The binder covers a largely helical surface of a class I SAM-dependent methyltransferase from Chloroflexota, where leucine and phenylalanine side chains lie among histidines and charged residues. All structures and outcomes here are model predictions, and none has been tested by experiment.

Target sequence (possibly one domain of the protein): MERKFDAEAAQRLLSPERVESLDIHHLLALLPLRPYHTVADVGCGPGYFTVPLAKFLRQGKVFAVDVQEEMLLMCRQQVERARLSNVEVVRTEDASLPLAEASLDGAFLAFVLHEVQDRKAFMQAVAVTLKPGGWCAVVEWQPGPGELEGGPPPERRLGRQQVETLAKTVGMRLKEWRELNAAHYLALLTK

Starting minibinder: SKKNYSAEFLERKLAFLAILVKDFVKENPEASVEELIKLLDALLEAFMKKYSDISAETRKKVEEMVKETRKAVKEYIREKRKQ

Predicted structure:
Amino acid sequence: MERKFDAEAAQRLLSPERVESLDIHHLLALLPLRPYHTVADVGCGPGYFTVPLAKFLRQGKVFAVDVQEEMLLMCRQQVERARLSNVEVVRTEDASLPLAEASLDGAFLAFVLHEVQDRKAFMQAVAVTLKPGGWCAVVEWQPGPGELEGGPPPERRLGRQQVETLAKTVGMRLKEWRELNAAHYLALLTK
Amino acid sequence: SKKNYSAEFLERKLAFLAILVKDFVKENPEASVEELIKLLDALLEAFMKKYSDISAETRKKVEEMVKETRKAVKEYIREKRKQ
């Protein structure tokens, strides 16, 4: 046990949790989150983003959505360990979202869009669940030639224009495009 | 390279910093109140240094938010250690 605090310990605590080499807390701070928001973590996996989202949303709620029951089991375990009461774990069978129309303040799509076969249908389902003025955050792999460690091949990555066109097609607009690091971007959409 | 940290972004960063400290408190039951307050103060000082390149207006808002965060987390530390 550390008996005396020092600057080195402070620096270690400022070293953030990472998913795909991302600073999770920094990324989430870029989103237009309010503590009372209802947010869906779409393609939540084992809950890496679900847990910190739920901790921030003290007067709000997270829907953790995934197609894979094995992922949802792990997500439930993480939520239980964190003693969070504001998470609902939801299984979906395909690109649909079994959530009420216009019920979400935001939708968070981390590393899911590049894996979707019918991106238009998927994004339409997301758009339907958002309140007017609701946001959709797309976190994905930078476009361009060449390999990115841990990422999909170049032909599955979406560039800014593809994301903007997709957003317009489903009644949303690209509000912000931000490079997070050499491998990843954030595209913030609004309904 | 512009320094465009909004007050809203910094507020959310502070909220996540508070979450991080509270988790550390729960995970380290042997740490004393004094040690945890020193940790908190060091982290808040580092936060202010990291985000020092901001407008005077934003800095004023952030300084108030830091004071509020410090108070709330100190209270949490003391409450957690009473049990």

At the start, the binder's first helix lays F9, R12, K13, A15 and F16 across a patch that includes target H25, H26, A29 and F56. Its second helix brings L39 and L43 against target F5, A10, L13 and L14. Each variant is made from, and compared with, the best design so far, called the template. Swaps always refer to binder residues.

Predicted affinity with L20Q: an improvement over the starting design. The leucine, in the first helix, only grazes target L13, whereas the glutamine lies against target H25 and hydrogen-bonds to it. A long polar side chain probably suits this histidine neighbour. The variant becomes the template.

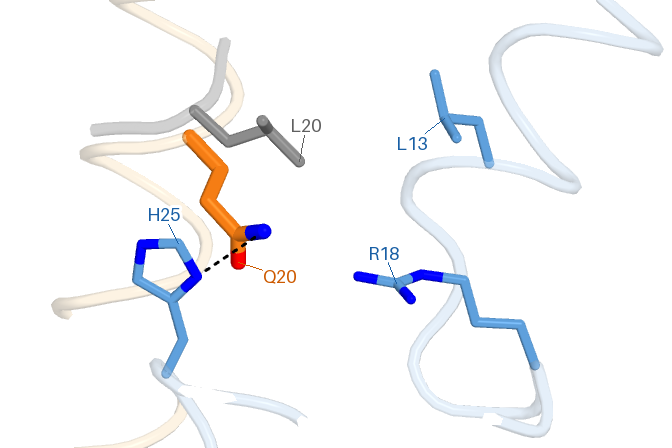
L20Q beside target L13, R18 and H25, with the old side chain gray, the new one orange and target residues blue. These views use one predicted model apiece and draw its polar contacts as dashes; a bond that most other predictions lack is treated as absent in the text.

The F9Q+K13H variant is a keeper, predicted to bind better. In the first helix, Q9 retains target L30 but gives up the phenylalanine's contacts with H26 and A29. Binder H13 adds target H25 to the lysine's partners, H26 and A29. Binder Y5 now rests on target H26 and L30, and binder N4 makes a backbone hydrogen bond to target R178. The smaller Q9 may leave room for the binder's N-terminal loop, though neither swap is isolated. Both enter the template.

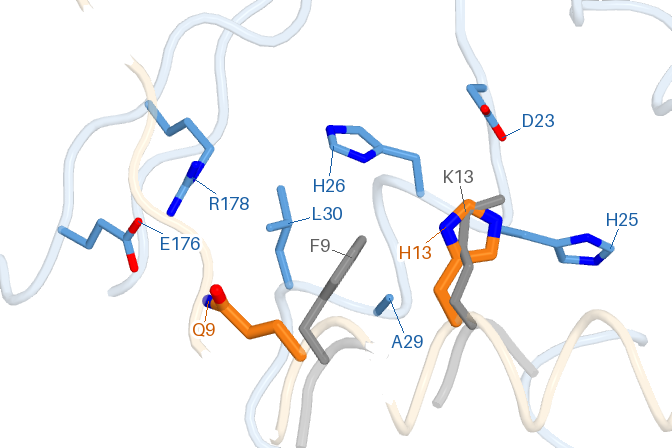
F9Q+K13H near target H25, H26, A29, L30 and R178.

After E35Q+E45A, the binder likely binds as before. In the second helix, Q35 only brushes target F5, which the glutamate leans on, and position 45 has no lasting contact either way. Neither charge appears important, and the template stays.

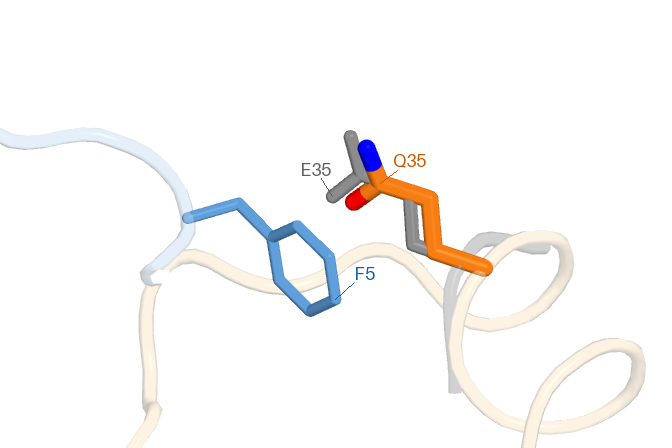
E35Q next to target F5.

There is reason to expect that F24E makes binding neither stronger nor weaker. The first-helix phenylalanine sits against target F5, A10, L13 and L14, while the glutamate forms a salt bridge with target R12. The ion pair may offset the lost nonpolar contact. Hydrogen bonds from binder Q20 and Y51 to target H25 and H26 also disappear, while binder Y5 gains one to H26. The swap is not kept.

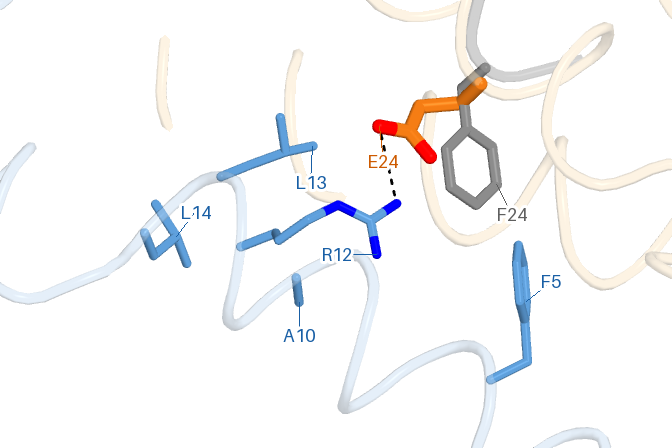
F24E among target F5, A10, R12, L13 and L14.

With F16Y+I19L, the modelled association seems to deteriorate. Binder F16 nestles among target H25, L28, L33, P52 and F56. Tyrosine hydrogen-bonds to the P52 backbone but loses L33, while binder L19 touches target K55 just as the isoleucine does. A hydroxyl may be costly in this mostly nonpolar pocket, although I19L could contribute. Both are dropped.

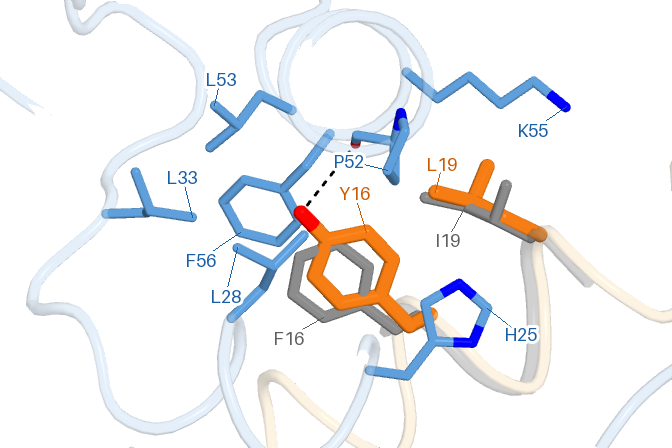
F16Y+I19L with target H25, L28, L33, P52, K55 and F56.

Predicted affinity with H13Y+F16H: a steep decline from the template. Binder Y13 keeps target H25, H26 and A29 and adds P16, but binder H16 no longer reaches target L33 or P52. Binder Q9 also leaves target L30. The smaller, more polar ring at 16 plausibly underfills the pocket, and the pair is discarded.

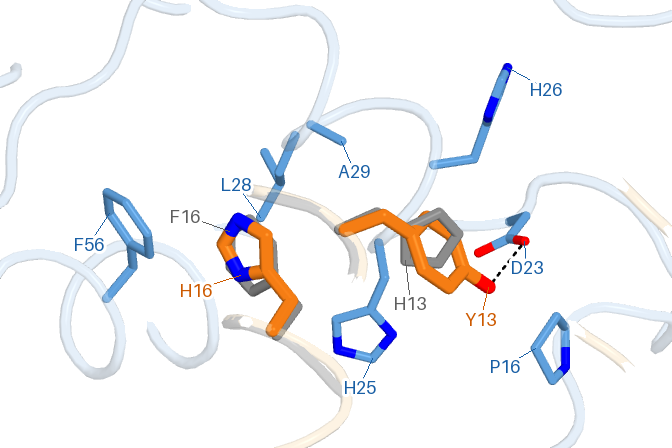
H13Y+F16H with target P16, H25, H26, L28, A29 and F56.

The K22M+E35Q variant brings no predicted gain or loss. Position 22, in the first helix, makes no persistent contact as lysine or methionine, and Q35 rests on target F5 as the glutamate does. With little changed at either position, the template stands.

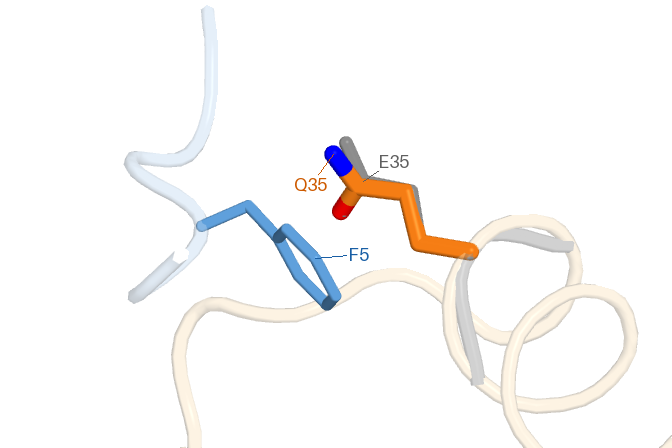
E35Q alongside target F5.

After F16H+L43V, the binder likely binds far more loosely. Binder H16 again loses target L33 and P52, while V43 in the second helix trades target L14 for A10 and L13. F16H is now common to two large declines, which suggests that the pocket needs a full hydrophobic ring, though the valine may add to the loss. Neither swap is retained.

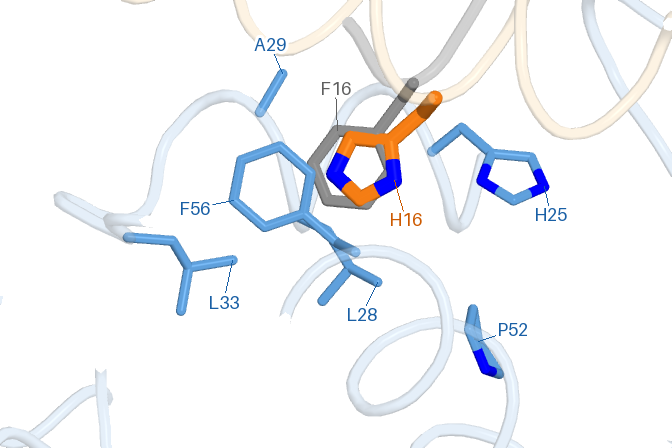
F16H among target H25, L28, L33, P52 and F56.

E30S is expected to make binding neither stronger nor weaker. The glutamate, in the loop after the first helix, touches target R3, and the serine finds no regular partner. This peripheral contact seems dispensable, and the template is unchanged.

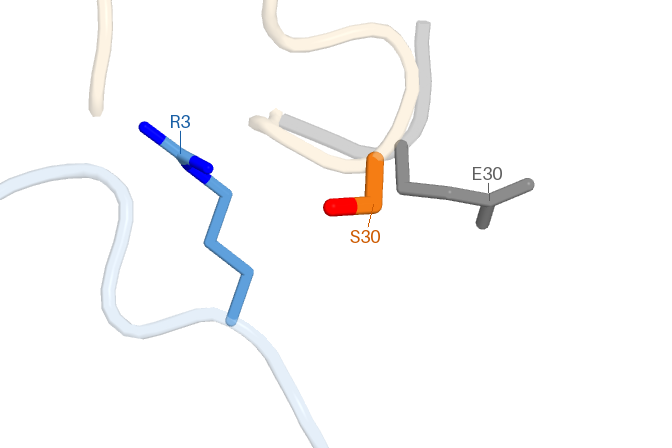
E30S near target R3.

With F24I, the modelled association seems to hold. Isoleucine keeps target F5 and L14 but loses A10 and L13, while binder N28 and L36 move against F5. Like F24E, this suggests that position 24 can do without a ring. The template keeps its phenylalanine.

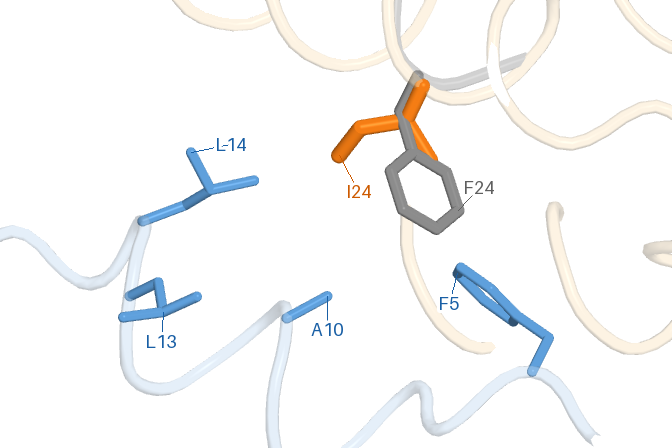
F24I with target F5, A10, L13 and L14.

Predicted affinity with R12W+K50R: a severe decline. In the template, binder R12 hydrogen-bonds to the backbone of target A29 and L31 and lies along L33 and F56. Binder K50, in the second helix, pairs with target D23 and touches H26. The variant cannot be placed reliably, so its contacts are unknown. Tryptophan probably cannot reproduce the arginine's backbone bonds, whereas K50R preserves the charge. Both are left behind.

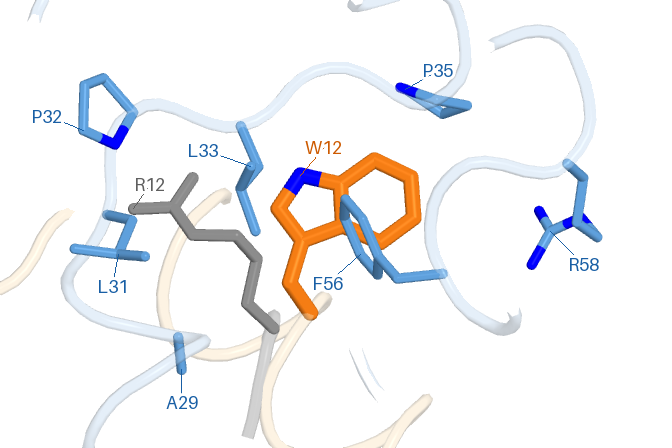
R12W near target A29, L31, P32, L33 and F56.

The H13Y+E35Y variant is computed to offer no gain and no loss. Binder Y13 retains the histidine's partners and adds a hydrogen bond to target D23, while binder Y35 stays on target F5. Contacts lost elsewhere, including binder K50 with target H26, may cancel the new bond. The template stays, and the apparent tolerance of Y13 points further toward F16H as the problem in H13Y+F16H.

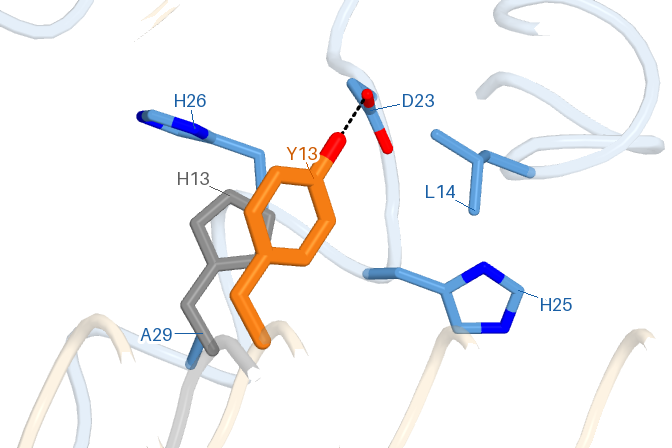
H13Y with target L14, D23, H25, H26 and A29.

After R12Y+Y51F, the binder likely binds much more loosely. Again the model finds no dependable placement. The swaps remove the arginine that grips the target backbone and the second-helix hydroxyl that bonds to target H26. That hydroxyl's bond vanishes without evident cost in F24E and K22M+E35Q, so losing binder R12 is the likelier cause. The variant is dropped.

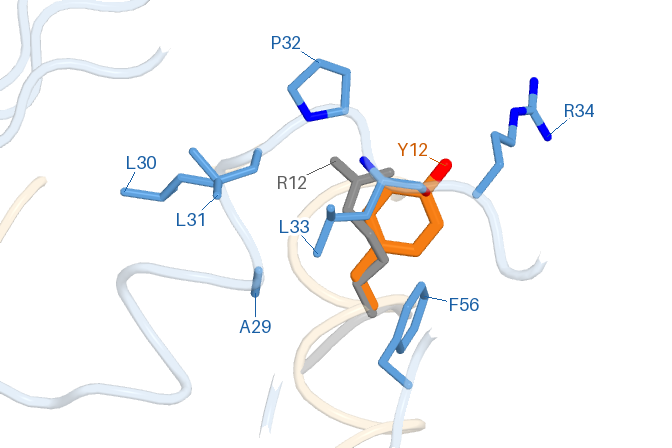
R12Y, laid onto the earlier design's pose, near target A29, L31, L33 and F56.

There is reason to expect that A42Q+L43M makes binding stronger. In the second helix, A42 scarcely reaches target Q11, but Q42 lies against target L14. Binder M43 keeps L14 and adds target L13. Longer, flexible side chains may cover these leucines more fully, though the credit cannot be divided. Binder Q20 still touches target H25 but loses its hydrogen bond, so that bond seems optional. Both swaps join the template.

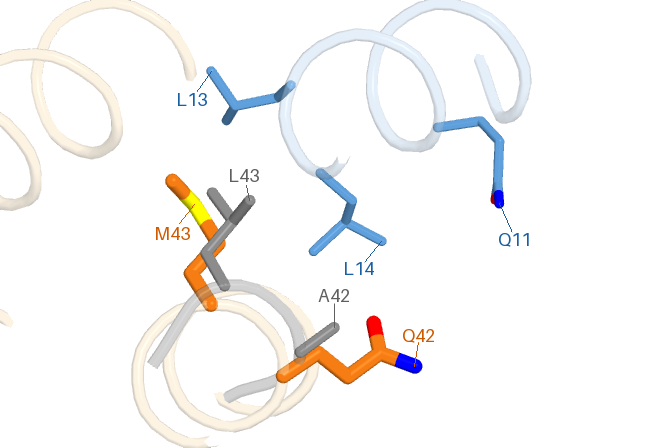
A42Q+L43M beside target Q11, L13 and L14.

With K50R, the modelled association seems to hold. Arginine preserves the salt bridge to target D23 and adds a hydrogen bond to target H26, but its positive charge comes close to target R18. These effects may balance, and the lysine stays. This also strengthens the suspicion against R12W in the earlier pair.

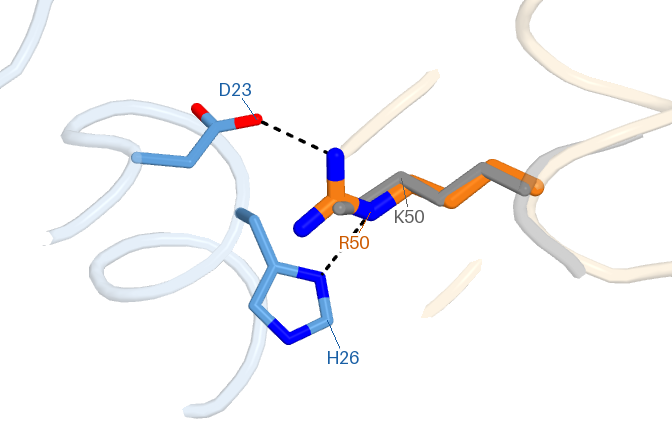
K50R with target D23 and H26.

Predicted affinity with H13Y+Q20N: a decline from the template. Binder Y13 hydrogen-bonds to target D23 and the L14 backbone. Binder N20 bonds to target H25 and the L13 backbone, but lacks the glutamine's snug contact with both, and binder Q42 leaves target L14. Since H13Y appears tolerable elsewhere, the shorter asparagine may be responsible, with the new bonds failing to repay the lost packing. Neither swap is kept.

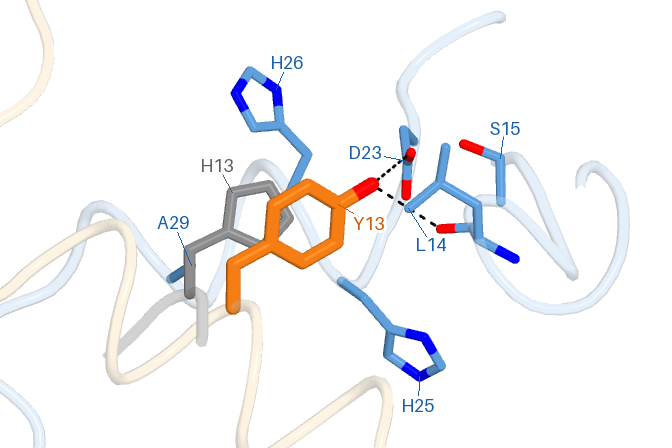
H13Y near target L14, D23, H25, H26 and A29.

The A15T+K50R variant shows no predicted gain or loss. In the first helix, threonine touches target F56 as alanine does. Binder R50 again pairs with target D23 while approaching the like charge of target R18. The main contacts persist, and the template stays.

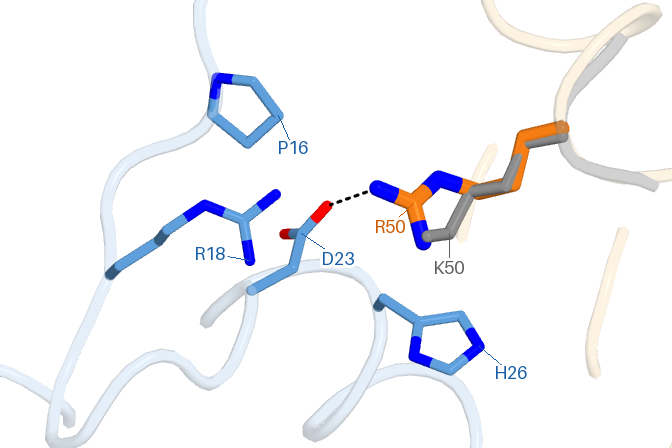
K50R with target P16, R18, D23 and H26.

The best design overall carries F9Q+K13H+L20Q+A42Q+L43M. It is predicted to bind far better than the starting design, and its interface is modelled with confidence.

Final sequence: SKKNYSAEQLERHLAFLAIQVKDFVKENPEASVEELIKLLDQMLEAFMKKYSDISAETRKKVEEMVKETRKAVKEYIREKRKQ

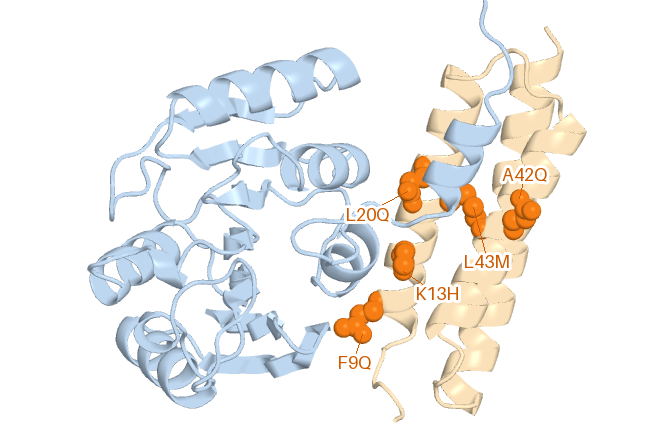
The final complex, with the target pale blue, the binder pale orange and side chains that differ from the start as orange spheres.

The predictions favor two anchors in the binder's first helix: arginine at 12, bonding to the backbone of target A29 and L31, and phenylalanine at 16, filling the pocket around target L28, L33, P52 and F56. Around them, the preferred set is glutamine at 20 against target H25, glutamine at 9 together with histidine at 13, and glutamine at 42 together with methionine at 43 over target L13 and L14. Either lysine or arginine at binder 50 can pair with target D23, and binder positions 15, 22, 24, 30, 35 and 45 appear to tolerate the swaps tried.

The changes to avoid, each inferred from paired swaps, are aromatic residues at 12, more polar rings at 16 and a shorter amide at 20. On this surface, an extra hydrogen bond does not by itself promise better predicted binding, particularly when close packing is lost to make it.